Redesigning an antibody against the Ras-binding domain of A-Raf

The starting design is an antibody Fv that sits across strands and adjoining loops of the Ras-binding domain (RBD) of mouse serine/threonine-protein kinase A-Raf.

Target sequence: GTVKVYLPNKQRTVVTVREGMSVYDSLDKALKVRGLNQDCCVVYRLIKGRKTVTAWDTAIAPLDGEELIVEVL

Starting design: VH: EVQLVQSGAEVKKPGESLKISCKGSGYASNIFYLGWVRQMPGKGLEWMGDILPVVGGSTYSEKFKVQVTISADKSISTAYLQWSSLKASDTAMYYCARQRYYLGRGYHHIPDYWGQGTLVTVSS VL: DIVMTQTPLSLSVTPGQPASISCRSSQSLVLSNGNSKLHWYLQKPGQSPQLLIYKASNRASGVPDRFSGSGSGTDFTLKISRVEAEDVGVYYCSQSYLDSITFGQGTKVEIK

In silico complex, binder last:
Amino acid sequence: GTVKVYLPNKQRTVVTVREGMSVYDSLDKALKVRGLNQDCCVVYRLIKGRKTVTAWDTAIAPLDGEELIVEVL
Amino acid sequence: EVQLVQSGAEVKKPGESLKISCKGSGYASNIFYLGWVRQMPGKGLEWMGDILPVVGGSTYSEKFKVQVTISADKSISTAYLQWSSLKASDTAMYYCARQRYYLGRGYHHIPDYWGQGTLVTVSS
Amino acid sequence: DIVMTQTPLSLSVTPGQPASISCRSSQSLVLSNGNSKLHWYLQKPGQSPQLLIYKASNRASGVPDRFSGSGSGTDFTLKISRVEAEDVGVYYCSQSYLDSITFGQGTKVEIK
Repeated sequence: GTVKVYLPNKQRTVVTVREGMSVYDSLDKALKVRGLNQDCCVVYRLIKGRKTVTAWDTAIAPLDGEELIVEVL
Repeated sequence: EVQLVQSGAEVKKPGESLKISCKGSGYASNIFYLGWVRQMPGKGLEWMGDILPVVGGSTYSEKFKVQVTISADKSISTAYLQWSSLKASDTAMYYCARQRYYLGRGYHHIPDYWGQGTLVTVSS
Repeated sequence: DIVMTQTPLSLSVTPGQPASISCRSSQSLVLSNGNSKLHWYLQKPGQSPQLLIYKASNRASGVPDRFSGSGSGTDFTLKISRVEAEDVGVYYCSQSYLDSITFGQGTKVEIK
């Protein structure tokens, strides 16, 4: 499965969901190639139009097919 | 010194509203998750949900999602747990806990420092 | 939801003897980065819970070395090498693998 990720610069990307991976590690490459410091960001999951904060070091698998928003703190 | 100081014990009747508080000090409270944990008399610990005050976003356990509201006022480093209509079954000790936030590969959602607890008694 | 099952639920120990508490999760708590999202707490009588062990085997600050944690996957163990009177209370395991935290039922440790 995949997760759509909305980034601070109005950019979008798609990240592959892999069982056992954290949200942090799953988004690491996508954020690095765009010059974003992940340690200075907060991640939300977007559920039915609502942003709900989620933790970086938790499993991504339950978020399969959902959308994430990354914002700079 | 990390401290979490909760509001005092409450005695309420069914149907009344209640808002209890947890004030953090000795750390950068607004960028740490702050969780709420219920302990019913003689029972174990139940995580209710948390909040990240800097953005105001809350996460709830499915069990508590419709029963309570978690909010924060970051200007005074304080988080709240709120009921619109209390039930006798809400009688419990309620703890707040700092959930460790480490930049990078941090330990999010690890309650490390706990408040002293707020005893809520709901009886007619 | 991840169900956390502790055994035993009650433990009566002679002072100075070892104690062992088991925690089993309904699914693996290990992320591919190697993090075991399993933690242990002690709630002494009349007190708030306190963190003892985080990420399966790391002692929290100020926790004596007689406490140790081990395990991986779905099976985790807390050991107290020599139980002291101050160790009485209820021990809880907890998972933070998911965004929603859950606790085990607790294990009451008493001195006999």

All structures and changes in binding described here come from computation, and none has been checked by experiment. Antibody residues carry H: for the heavy chain or L: for the light chain and are numbered sequentially along each; target residues have no prefix.

On the target's strands, H:Y33 and H:L52 rest against V53, H:V55 against V42 and Y44, and H:T59 against T52. CDR-H3 reaches the loop residues D39, A55 and W56. In the light chain, L:L31 lies against S22, D57 and A59, and L:K37 forms a salt bridge with D57. Each design is compared with its parent, the best design up to that point.

The first design, H:Y101N in CDR-H3, is a poorer predicted binder. The tyrosine only grazes D39, C41 and L73, and the asparagine variant cannot be placed reliably, so the contacts do not explain the loss. The tyrosine stays.

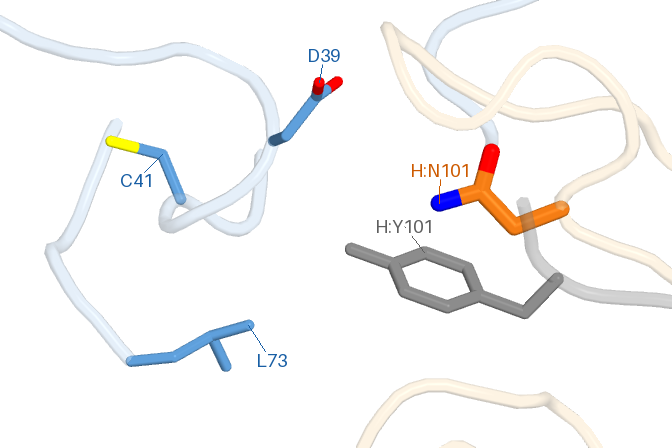
H:Y101N near D39, C41 and L73, with the old side chain gray, the new one orange and target residues blue. The close-ups each come from a single predicted structure, whose polar contacts are dashed; the text goes by what most predictions agree on, which may be fewer bonds.

Together, H:L52I, H:L103N and L:K37E are predicted to be neutral. Isoleucine preserves the CDR-H2 contact with V53, while H:N103 only brushes D39, where leucine packed. L:E37 replaces the salt bridge to D57 with a like charge. New packing of H:I31 and H:V55 on L73 may offset that repulsion, but the individual effects cannot be separated. The parent is unchanged.

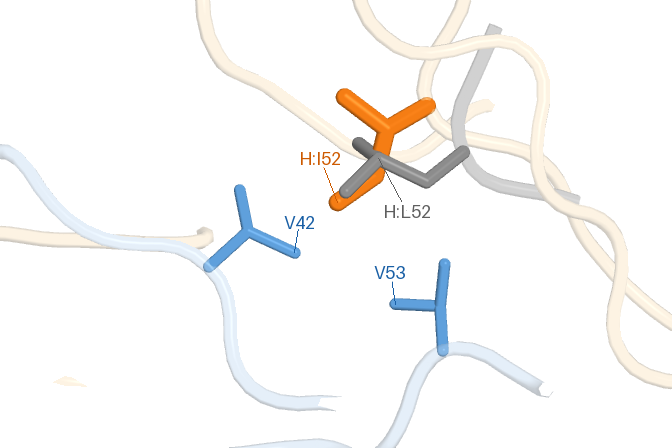
H:L52I beside target V42 and V53.

With H:Q99R in CDR-H3, the modelled interaction gets much stronger. Neither glutamine nor arginine makes a lasting contact with the target, and elsewhere L:N33 loses its hydrogen bond to D25, so the contacts offer no explanation. Arginine might shape the loop or complement the acidic residues of this face from a distance. This design becomes the parent.

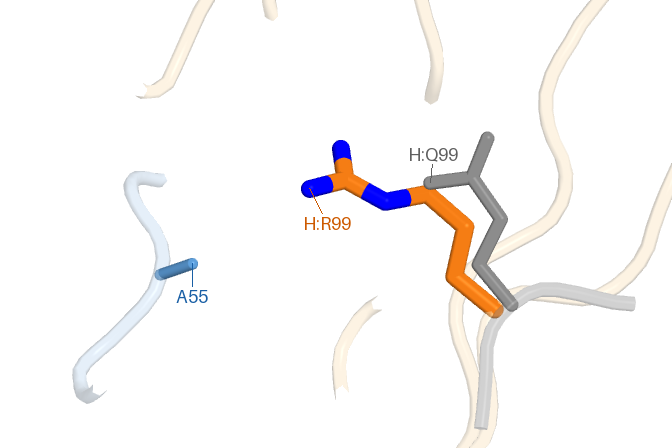
H:Q99R with target A55.

The combination of H:I31K, H:G104K and L:S32L is predicted to be beneficial. In CDR-L1, leucine keeps serine's backbone hydrogen bond with G20 and adds packing against G20 and M21; a bond between backbones can survive a change of side chain. H:K31 gives up isoleucine's contact with L73 and lies at the edge of D39, while H:K104 finds no stable partner. Meanwhile H:Y101 gains a hydrogen bond to the V43 backbone and packs against V53. No single substitution can take the credit, and all three are carried forward.

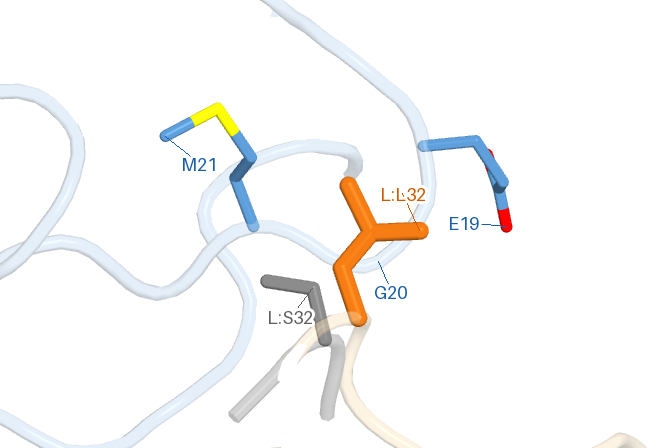
L:S32L beside target E19, G20 and M21.

H:L103P in CDR-H3 is predicted to be harmless, though no improvement. Proline touches Y24, W56 and D57, as leucine does in the parent, which suggests that either nonpolar side chain can cover this patch. H:Y33 and H:L52 lose contact with V53 at no evident net cost. Leucine is retained.

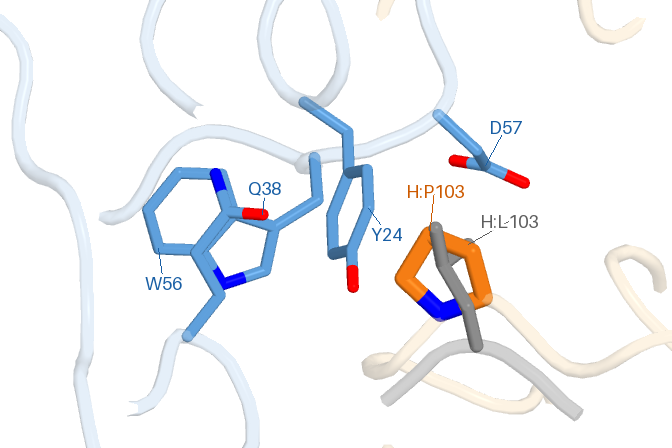
H:L103P among target Y24, Q38, W56 and D57.

A design carrying H:T59V, H:Y101D and H:Y102M is computed to be strongly unfavorable. H:V59 still meets T52 but lacks the hydroxyl of threonine, and the hydrogen bond to the V53 backbone disappears. In the parent, H:Y101 lies against V42, V53 and W56 and hydrogen-bonds to W56 and the backbones of V43 and T54; aspartate reaches only A55 and W56. H:M102 packs along the stretch from Q38 to C41 but loses tyrosine's bond to the C41 backbone. Any of these losses could contribute, and none of the substitutions is kept.

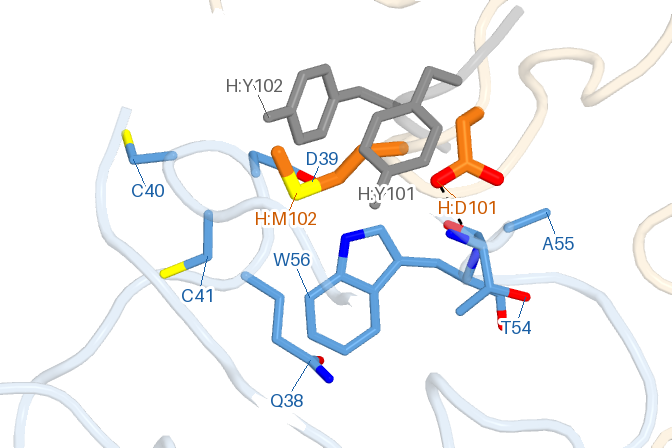
H:Y102M and H:Y101D with target Q38 to C41 and T54 to W56.

L:L31T in CDR-L1 makes the modelled interaction much weaker. Leucine rests on S22 and A59, and the shorter, more polar threonine may be unable to span that gap. This is tentative, because the variant's position on the target is uncertain. The parent stands.

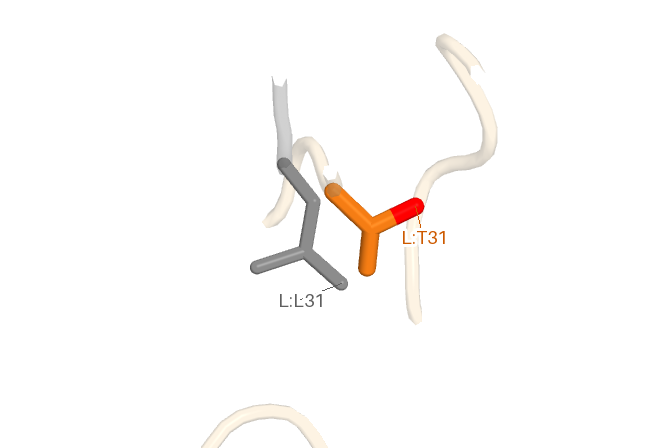
L:L31T, with the old binder laid onto the new pose and no target residue close enough to draw.

In CDR-H2, H:L52W is predicted to be highly deleterious. Tryptophan keeps leucine's contacts with V42 and V53 and even reaches L73, but H:V55 comes away from V42 and H:Y102 from D39. The large ring probably disturbs the fit of its neighbors, whereas the leucine-sized isoleucine was tolerated in an earlier combination. Touching more of the target does not necessarily mean fitting it better. Leucine stays.

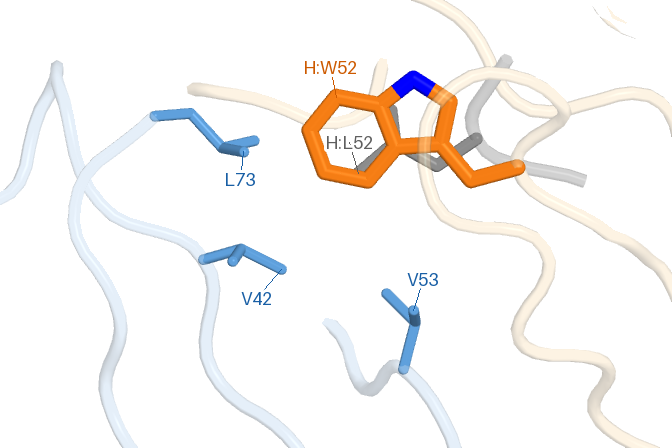
H:L52W against target V42, V53 and L73.

L:N33R in CDR-L1 leaves predicted binding about the same. Asparagine hardly reaches D25, whereas arginine forms a salt bridge with it, and L:L32 loses its packing on G20. A salt bridge often only repays the cost of shedding water and ordering a long side chain, which may be the case here. The substitution is not adopted.

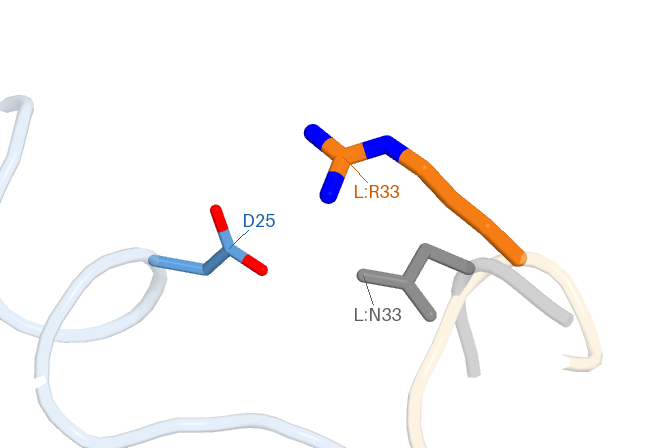
L:N33R beside target D25.

The design with H:Y101Q is a poorer predicted binder. Glutamine hydrogen-bonds to the C41 backbone, but reproduces neither the ring's packing on V42, V53 and W56 nor the tyrosine's hydrogen bonds. H:L52 and H:V55 also lose contacts on the strands. A flexible amide seems an inadequate replacement on this largely nonpolar surface, even with a new salt bridge from H:R105 to D28. The parent is kept.

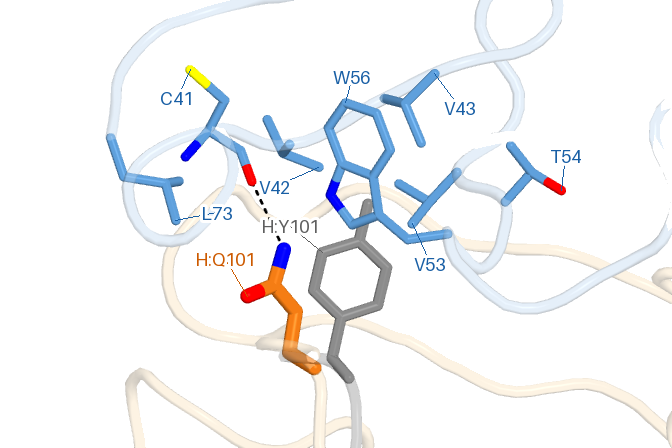
H:Y101Q among target C41, V42, V43, V53, T54 and W56.

L:L31Y is predicted to be helpful. Tyrosine trades leucine's packing on S22 and A59 for a hydrogen bond to the D57 backbone. Elsewhere, H:L103 gains packing and a backbone hydrogen bond with Q38, while H:T59 loses its bond to V53. Taken with the threonine result, this suggests that the position needs reach, and that a hydroxyl on a short side chain is not enough. This design is the new parent.

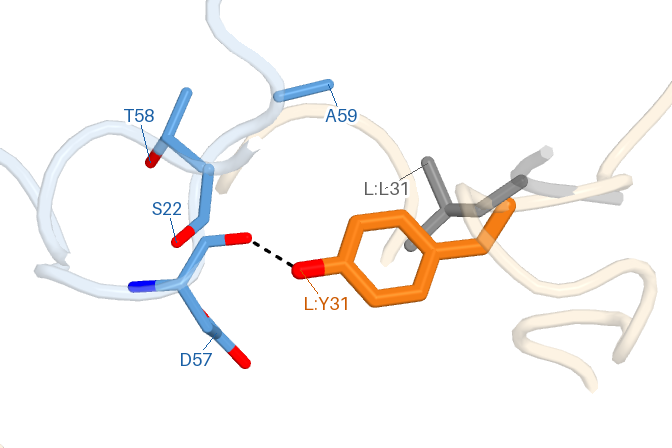
L:L31Y near target S22, D57, T58 and A59, with the old binder laid onto the new pose.

When H:Y33F, H:Y101N and L:S100P are combined, the modelled interaction gets far weaker. H:F33 holds on to V53 and adds A55, and neither serine nor proline at L:100 steadily contacts the target. H:N101 makes only a hydrogen bond to the W56 backbone, giving up tyrosine's packing on V42, V53, A55 and W56, and CDR-H2 loses contacts with V42 and L73. Removal of H:Y101 is the likeliest cause, though the other substitutions may contribute. All three are dropped.

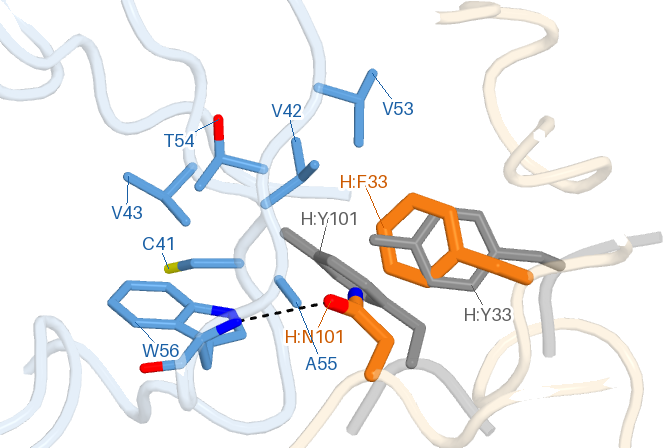
H:Y101N and H:Y33F with target C41 to V43 and V53 to W56.

H:K31N in CDR-H1 is predicted to be very harmful. Lysine only skims D39 and asparagine has no persistent contact, a difference too small to explain the result. Loss of a longer-range attraction to D39 may matter, as may the accompanying loss of CDR-H2 packing on V42, T52 and L73. Lysine remains.

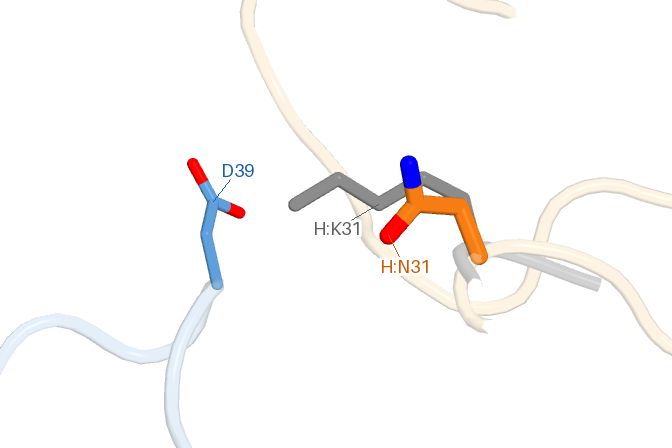
H:K31N near target D39.

Pairing H:Y101E with the reversions L:Y31L and L:L32S gives a much poorer predicted binder. Glutamate lies along V53 to A55 and bonds to the backbones of A55 and W56, but lacks tyrosine's contacts with V42 and V43. L:L31 swaps the hydrogen bond to D57 for packing, and L:S32 swaps packing on G20 to S22 for hydrogen bonds to G20. The antibody also shifts on the target, so the loss cannot be assigned to one position. The parent is unchanged.

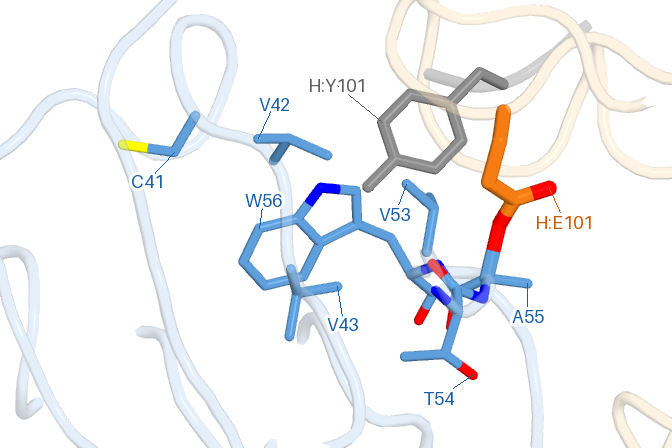
H:Y101E with target C41 to V43 and V53 to W56.

On its own, H:Y101G is computed to be strongly unfavorable. Glycine removes the side chain that covers V42, V53, A55 and W56, and may also loosen CDR-H3. That reading rests on the parent's structure, since the variant yields no trustworthy model of the complex. Tyrosine is retained.

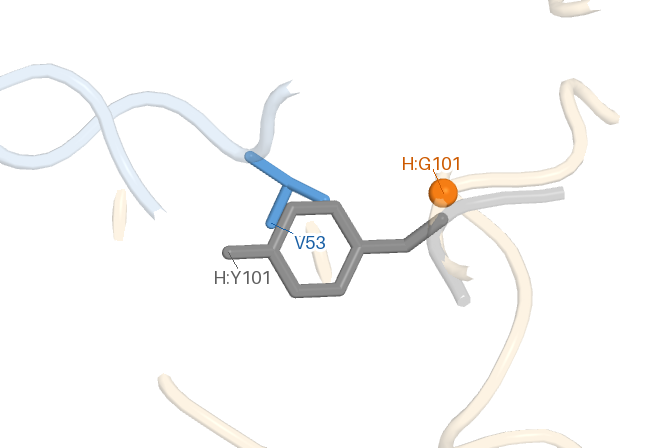
H:Y101G near target V53, with the old binder laid onto the new pose.

The best design overall carries H:I31K, H:Q99R, H:G104K, L:L31Y and L:S32L. It is a much better predicted binder than the start, and its interface is modelled with confidence.

Final design: VH: EVQLVQSGAEVKKPGESLKISCKGSGYASNKFYLGWVRQMPGKGLEWMGDILPVVGGSTYSEKFKVQVTISADKSISTAYLQWSSLKASDTAMYYCARRRYYLKRGYHHIPDYWGQGTLVTVSS VL: DIVMTQTPLSLSVTPGQPASISCRSSQSLVYLNGNSKLHWYLQKPGQSPQLLIYKASNRASGVPDRFSGSGSGTDFTLKISRVEAEDVGVYYCSQSYLDSITFGQGTKVEIK

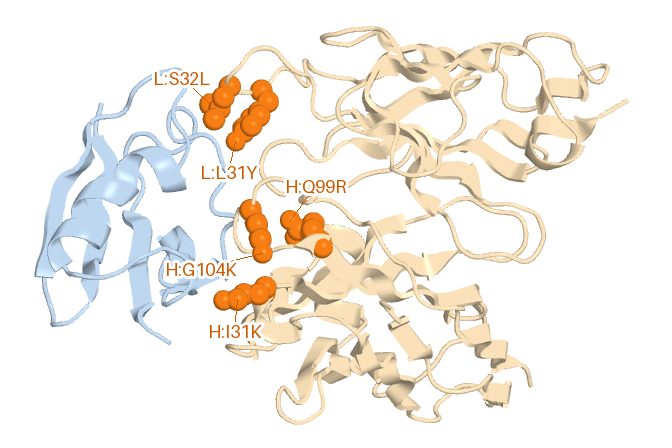
The whole final complex, with the target pale blue, the binder pale orange and side chains that differ from the start as orange spheres.

The predictions favor a binder centered on tyrosine at H:101, which covers the nonpolar patch of V42, V53, A55 and W56 while hydrogen-bonding to the target backbone. Beside it, H:Y102 meets C41 and W56, and either leucine or proline at H:103 covers Y24 and W56. A medium-sized aliphatic residue suits H:52. In the light chain, the favored design has tyrosine at L:31 reaching the D57 backbone and leucine at L:32 against G20 to S22, although that leucine was never tested alone. Arginine is preferred to glutamine at H:99, and lysine to asparagine at H:31, despite little direct contact.

The predictions argue against replacing H:Y101 with glycine or an amide, and acidic replacements also fare badly in the combinations tried. They likewise disfavor tryptophan at H:52 and threonine at L:31, and show no clear reward for a salt bridge from L:33 to D25.